# Designing a minibinder for a bacterial FAS1-like dehydratase domain-containing protein

Target sequence: MATELEYDRSLYGIEHEAGPFEVTESQIQAFSRGIAETNPIYTDAAAAKSQGFQDIVAPPTFCTIMVHRVSLPDIGLKFGGKPVTGGMHAGQRVQARAPITAGDQLTASSHLKEVYPKTGRTGTMVFIVWETTFRNQDGTVVADVQESFIRRG

Starting binder sequence: SISLENYQGPGEEALRFLSNDGKSSLSVYLERIPPEGKVYLNVLQNYIDEDWAVVSVFHFEVGPVKTIEEAEELVKKEFPDYKLLEVLYQ

Folding the sequences together gives this model.
């Protein structure tokens, strides 16, 4: 029998705002160390400023960690009439649009993009896809993120 | 060898791999899936795409495996361009 999939479809077309989130030098330095980044603009504020940036620059993939600060609404997912709790982050895509520097204040706007089942060898997995756009204090889009989450029935 | 017979969660990262060119990684997570009680791998592959600064692709239900050593060998077989970087599971 196919698992019956239920969730709050009224969430489609609704943007969920979050932030502002401050970007700090220590966050950028920790991220750059974690990915073994060596370009001085991503590790040293003086080097970034000497090249014309306002402060230390976040690497292009930085919003892979900023997206974890965004709380997304529960979609009310049920398998065969039973609420599903738990699950895991199944992946993400990040596109950098503009530089992020220390001192920036980022806001996030998120919407539900897609919910779909996938049948695996151990049962059905449900994928939940969210899109988030990050903007800085000037309204400039700095990154787009697609996040996927899974739940098991 | 490190047995997974009694693995109960919580689904933490157990192994980490790096691609031969150093630009891509695998994060390997454990999951025991009832009713059989077998342990599988969920493999998160991270890479750079010309259209995206990073892409993550999740490969589910790789396995089953009974030991960390079996997990290492299975991942090397399924992802031959990657080398083991770190064993995180104790």
């Amino acid at each position: 029998m196919a698992t019956e999939l239920e969730y709050d479809r009224s969430l489609y077309g609704i943007e969920h705002e979050a932030g502002p989130f401050e970007v700090t030098e220590s966050q950028i330095q920790a991220f750059s160390r974690g990915i073994a980044e060596t370009n001085p603009i991503y590790t040293d504020a003086a080097a970034a400023k000497s090249q014309g940036f306002q402060d230390i620059v976040a690497p292009p993939t930085f919003c892979t960690i900023m997206v974890h600060r965004v709380s997304l609404p529960d979609i009310g997912l049920k398998f065969g009439g039973k609420p599903v709790t738990g699950g895991m982050h199944a992946g993400q895509r990040v596109q950098a649009r503009a530089p992020i520097t220390a001192g920036d204040q980022l806001t996030a706007s998120s919407h539900l993009k897609e919910v779909y089942p996938k049948t695996g060898r151990t049962g059905t997995m449900v994928f939940i896809v969210w899109e988030t756009t990050f903007r800085n204090q000037d309204g400039t889009v700095v990154a787009d993120v697609q996040e996927s989450f899974i739940r098991r029935g | 060898s490190i047995s997974l017979e009694n693995y109960q969660g919580p689904g933490e990262e157990a192994l980490r791999f790096l691609s031969n060119d150093g630009k891509s990684s695998l994060s390997v997570y454990l999951e025991r899936i009832p009713p059989e009680g077998k342990v599988y791998l969920n493999v998160l592959q991270n890479y750079i795409d010309e259209d995206w600064a990073v892409v993550s692709v999740f490969h589910f239900e790789v396995g089953p495996v009974k030991t960390i050593e079996e997990a290492e060998e299975l991942v090397k077989k399924e992802f031959p361009d990657y080398k083991l970087l770190e064993v995180l599971y104790q």

Every structure, gain, loss and tie described here is computed rather than measured.

## Binder strands 2, 3 and 4

Round 1. Is the starting binder expected to keep, gain or lose binding with E to Y at position 31, S to Q at 56 and E to Q at 61?

Result: It is likely to lose binding. These changes remove negative charges from strands 2 and 4, but neither version can be placed reliably on the target, so contacts offer no explanation. The start remains the working design.

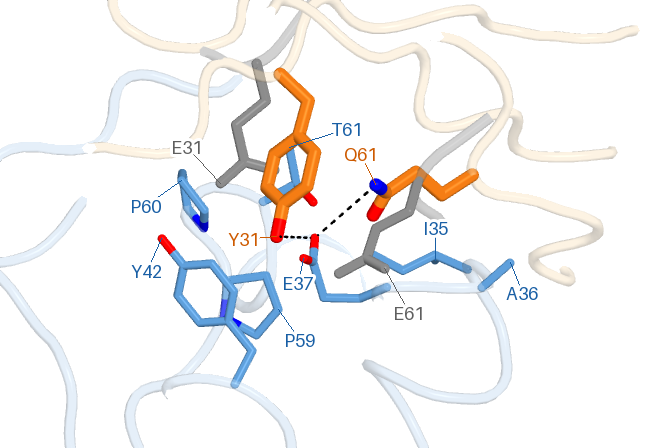
E to Q at 61 and E to Y at 31, overlaid near target E37, Y42 and T61, with old side chains gray, new ones orange and target residues blue. Only one of the repeated predictions is pictured each time, with dashes for its possible hydrogen bonds; the text goes by what most predictions agree on, which may be fewer bonds.

Round 2. How do I to N at position 33, A to N at 53 and V to N at 54 affect binding?

Result: They erode predicted binding. Polar amides replace three nonpolar side chains on strands 2 and 4, and the binder's placement stays uncertain.

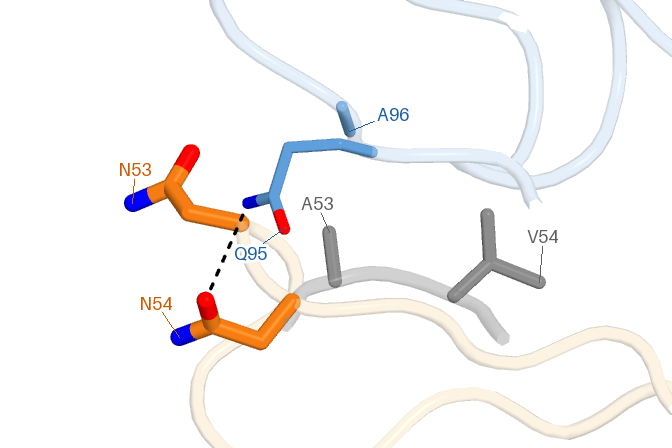
V to N at 54 and A to N at 53, overlaid near target Q95 and A96.

Round 3. Can a variant with W to G at position 52, A to V at 53 and E to A at 61 out-bind the working design?

Result: No, it is predicted to fall short. Glycine may loosen strand 4, though there is no dependable interface to inspect.

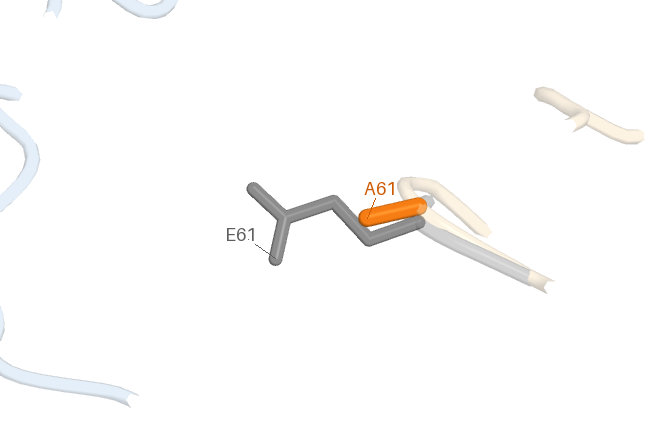
E to A at 61, overlaid, with no target residue near enough to draw.

Round 4. Would E to Y at position 31, F to L at 58 and E to S at 61 hurt binding?

Result: Yes, they are predicted to hurt. Strands 2 and 4 shed two charges and an aromatic ring moves from one to the other, with no clear docking arrangement emerging.

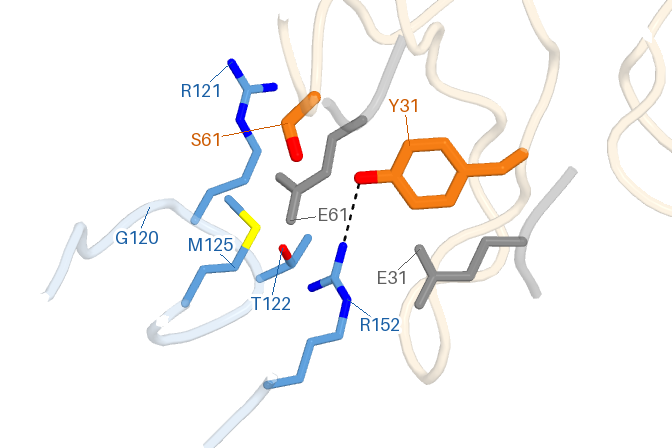
E to S at 61 and E to Y at 31, near target R121, T122 and R152.

Round 5. If only improvements are worth making, does N to S at position 42 with D to M at 51 qualify?

Result: It doesn't; computed binding goes down. A strand 3 side chain shortens and a loop loses a charge, but their contacts remain unresolved.

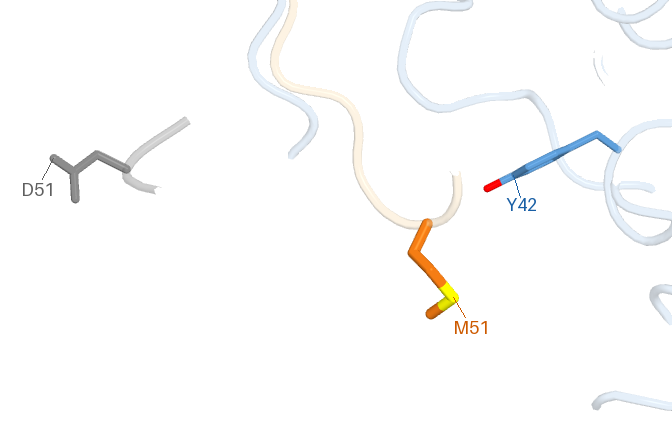
D to M at 51, overlaid near target Y42.

Round 6. Should the binder keep, gain or lose binding with A to L at position 53 and F to W at 60?

Result: It is expected to lose binding. Extra hydrophobic bulk on strand 4 leaves it without a settled site.

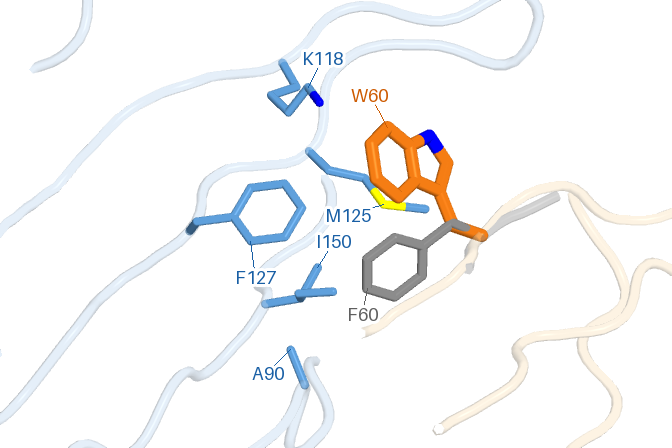
F to W at 60, near target M125, F127 and I150.

Round 7. What do E to I at position 31 and I to F at 33 do to binding?

Result: They weaken modelled binding. Strand 2 becomes greasier, but the complex is too uncertain to supply a reason.

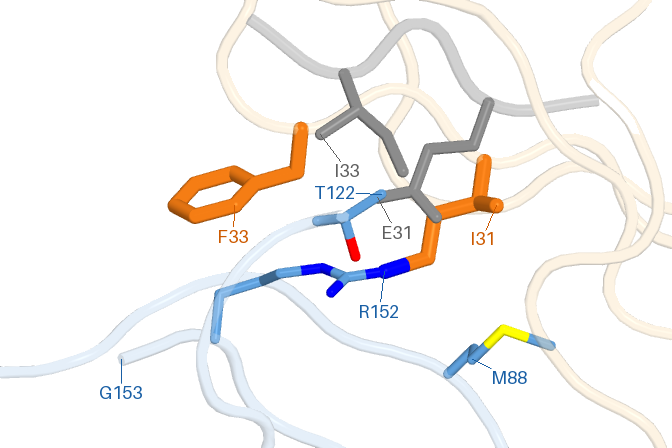
I to F at 33 and E to I at 31, near target M88, T122 and R152.

Round 8. Can H to I at position 59 with F to D at 60 beat the working design?

Result: Yes, by a large predicted margin, and both changes carry forward. The binder now docks in a well-defined way. Its strand 4 extends the target's sheet, with backbone hydrogen bonds from binder V54, S56 and F58 to target V94, Q92 and A90, respectively.

Neither new residue touches the target consistently, so the benefit may be indirect. Isoleucine favors strands, and removing a phenylalanine might discourage a competing alignment of strand 4. Their contributions cannot be separated.

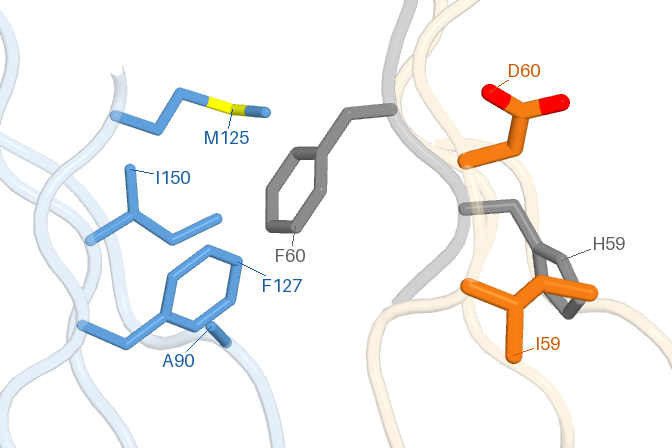
F to D at 60 and H to I at 59, with target A90, M125, F127 and I150.

## The target's sheet edge and nearby loops

Round 9. Would N to Y at position 42, V to E at 54 and S to N at 56 harm the binder's grip?

Result: Yes, the predicted harm is large. All three positions keep their contacts, including those of binder residue 42 with target M88 and R152. Elsewhere, salt bridges vanish from binder E31 to target R152 and from binder D49 to target R93. Pressing a charged glutamate against target T61, in place of valine, may also be costly.

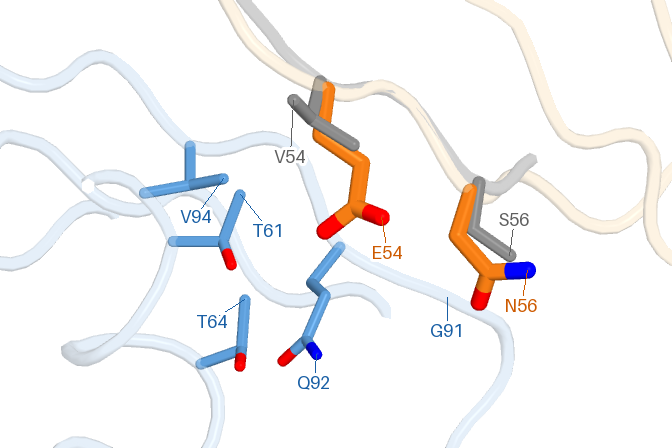
V to E at 54 and S to N at 56, near target T61, Q92 and V94.

Round 10. On a budget reserved for better binders, does I to H at position 33 with D to E at 49 qualify?

Result: It doesn't; predicted binding drops. Binder H33 still rests against target T122 and adds a hydrogen bond to it, while binder E49 keeps the salt bridge to target R93. The contacts do not explain the loss, though a new hydrogen bond need not repay the cost of taking a polar group out of water.

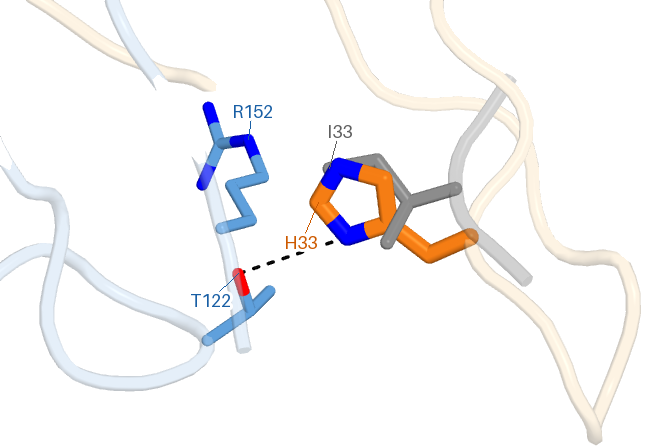
I to H at 33, near target T122 and R152.

Round 11. Is binding kept, gained or lost with A to V at position 53, S to D at 56 and V to T at 62?

Result: A loss is predicted. Binder residue 53 leaves target R93 and Q95 for T61 and V94, and the backbone of binder residue 56 pairs with target G91 instead of Q92. This suggests that strand 4 slips along its partner. Binder D51 also loses its salt bridge to target R93, and binder N42 its packing against target M88.

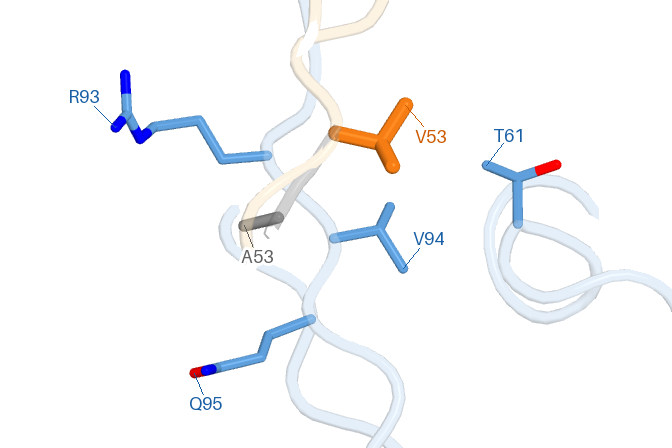
A to V at 53, near target T61, R93, V94 and Q95.

Round 12. How does binding respond to E to L at position 61, G to L at 63 and E to W at 78?

Result: Computed binding erodes sharply, and the binder no longer has a reliable placement. In the working design, E61 hydrogen-bonds to target T122 and pairs with target R152, while E78 on the binder's helix pairs with target R121. Hydrophobic replacements cannot form those salt bridges, and losing the loop glycine may add strain.

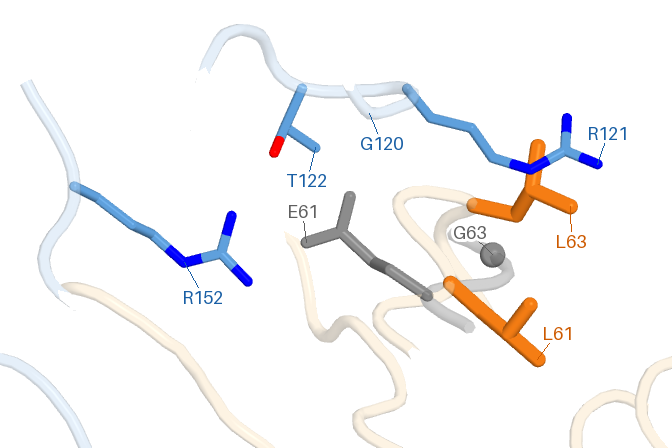
E to L at 61 and G to L at 63, overlaid on the earlier complex near target R121, T122 and R152.

## Around target R93, R121 and R152

Round 13. Can a variant with D to K at position 51 and V to I at 54 out-bind the working design?

Result: No, it is expected to fall short. Binder K51 lies against target Q95, and target R93 loses its salt bridges to both binder positions 49 and 51, plausibly because lysine brings a like charge. New packing by binder W52 and I54 apparently fails to compensate.

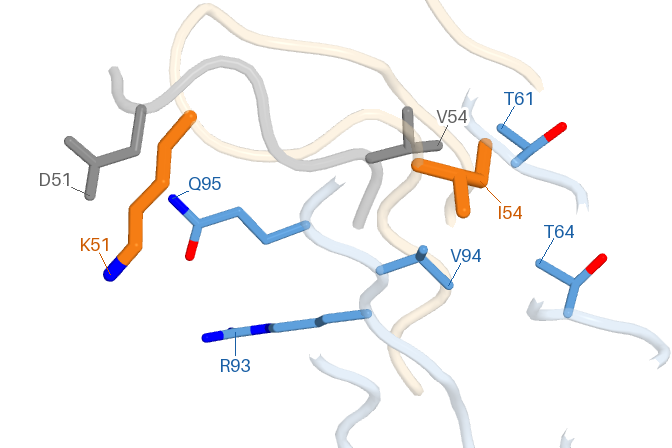
V to I at 54 and D to K at 51, near target T61, R93, V94 and Q95.

Round 14. Would Y to F at position 7, D to E at 49 and V to L at 62 hurt binding?

Result: Yes, they are predicted to hurt badly. Binder E49 still pairs with target R93, but binder D51 no longer does, and binder A53 loses its packing against target R93 and Q95. Binder positions 7 and 62 have little or no target contact either way. The longer acid may fit poorly, consistent with round 10, but it is never tested alone.

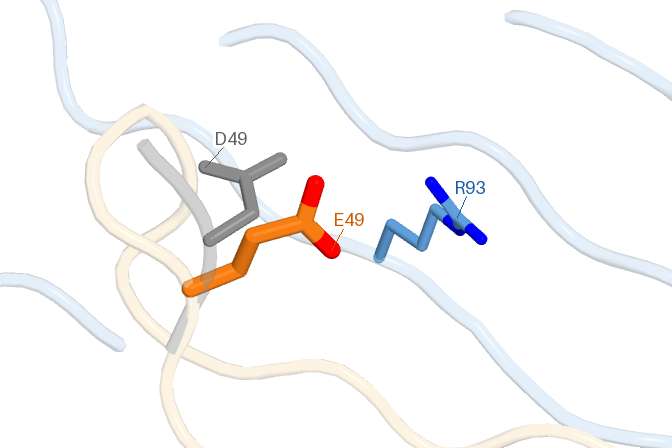
D to E at 49, beside target R93.

Round 15. If only stronger binding justifies the expense, do V to E at position 57, F to W at 58 and E to T at 61 qualify?

Result: They qualify; predicted binding goes up, and all three join the working design. Binder W58 keeps phenylalanine's contacts with target A90, M125, F127 and I150, and also reaches K118. The larger ring may cover this mostly hydrophobic patch better, although no variant isolates it. Binder residue 57 still only grazes the target. Binder T61 retains a backbone hydrogen bond to target R121 but gives up target T122 and R152.

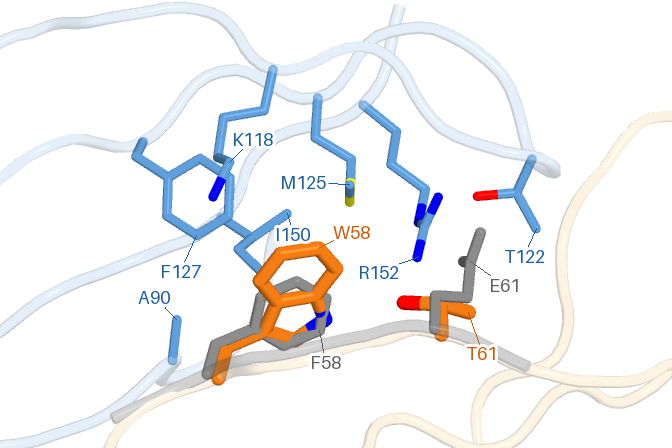
F to W at 58 and E to T at 61, near target K118, M125, F127 and R152.

Round 16. Should E to S at position 31 with T to E at 61 keep, raise or lower binding?

Result: Binding is expected to stay about level, so the working design stands. Target R152 loses its salt bridge to binder position 31 and its hydrogen bond to binder N42. In exchange, binder E61 pairs with it and contacts target T122. These effects may roughly cancel.

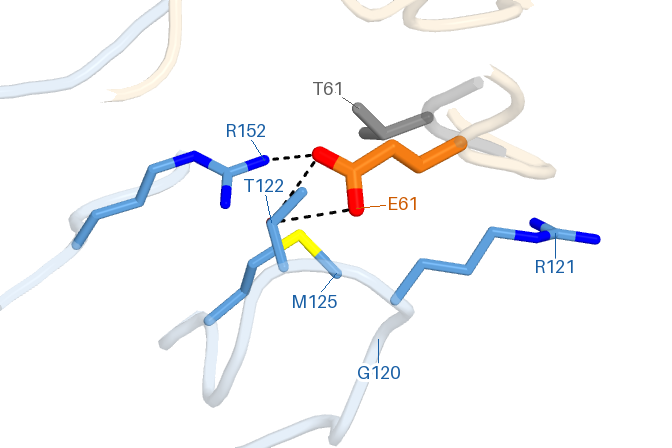
T to E at 61, near target R121, T122 and R152.

Round 17. What happens to binding with Y to R at position 40, D to P at 51 and E to D at 78?

Result: Modelled binding falls steeply. Binder Y40 lies against target T122, whereas R40 puts a positive charge beside target R152. Binder P51 loses aspartate's salt bridge to target R93 and the backbone hydrogen bond to target Q95. Together these probably outweigh the salt bridge that binder D78 gains with target R121.

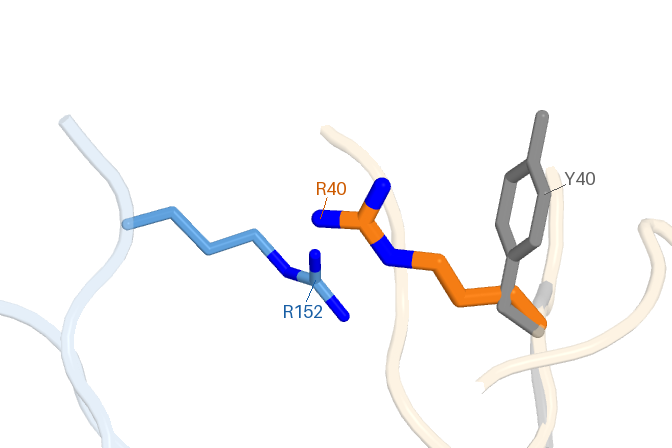
Y to R at 40, overlaid near target R152.

## The whole interface

The best design comes from round 15 and is predicted to bind far better than the start. It carries I59 and D60 from round 8, plus E57, W58 and T61.

Final sequence: SISLENYQGPGEEALRFLSNDGKSSLSVYLERIPPEGKVYLNVLQNYIDEDWAVVSEWIDTVGPVKTIEEAEELVKKEFPDYKLLEVLYQ

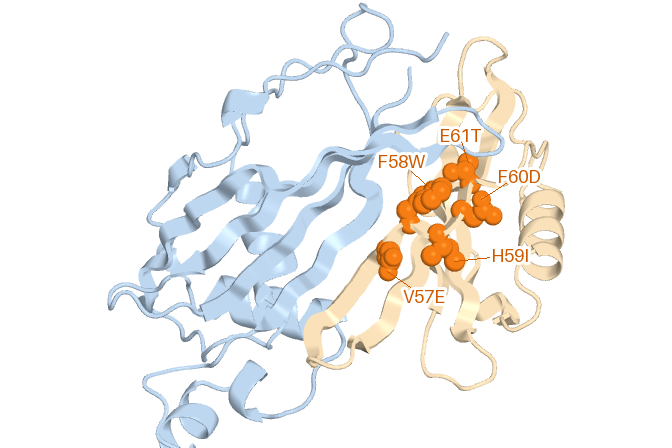
The final complex, with the target pale blue, the binder pale orange and side chains that differ from the start as orange spheres.

The predictions favor a binder strand that pairs its backbone with target V94, Q92 and A90 through positions 54, 56 and 58. Compact side chains at binder positions 53, 54 and 56 suit this pairing, with a large aromatic at 58 against target M125, F127 and I150. Binder I59 and D60 together appear to support the arrangement, and in the final design D60 forms a salt bridge with target R121.

Around that strand, the favored binder offers aspartates at 49 and 51 to target R93, and a glutamate at 31 or 61 to target R152. Binder I33 and Y40 supply nonpolar surface against target T122, while the amide of binder N42 hydrogen-bonds to target R152.

Because the changes come in groups, the cautions are inferences. The predictions argue against positive charges beside the target's arginines, removing the acid at binder position 51, lengthening the one at 49, and placing larger or charged side chains at 53, 54 and 56.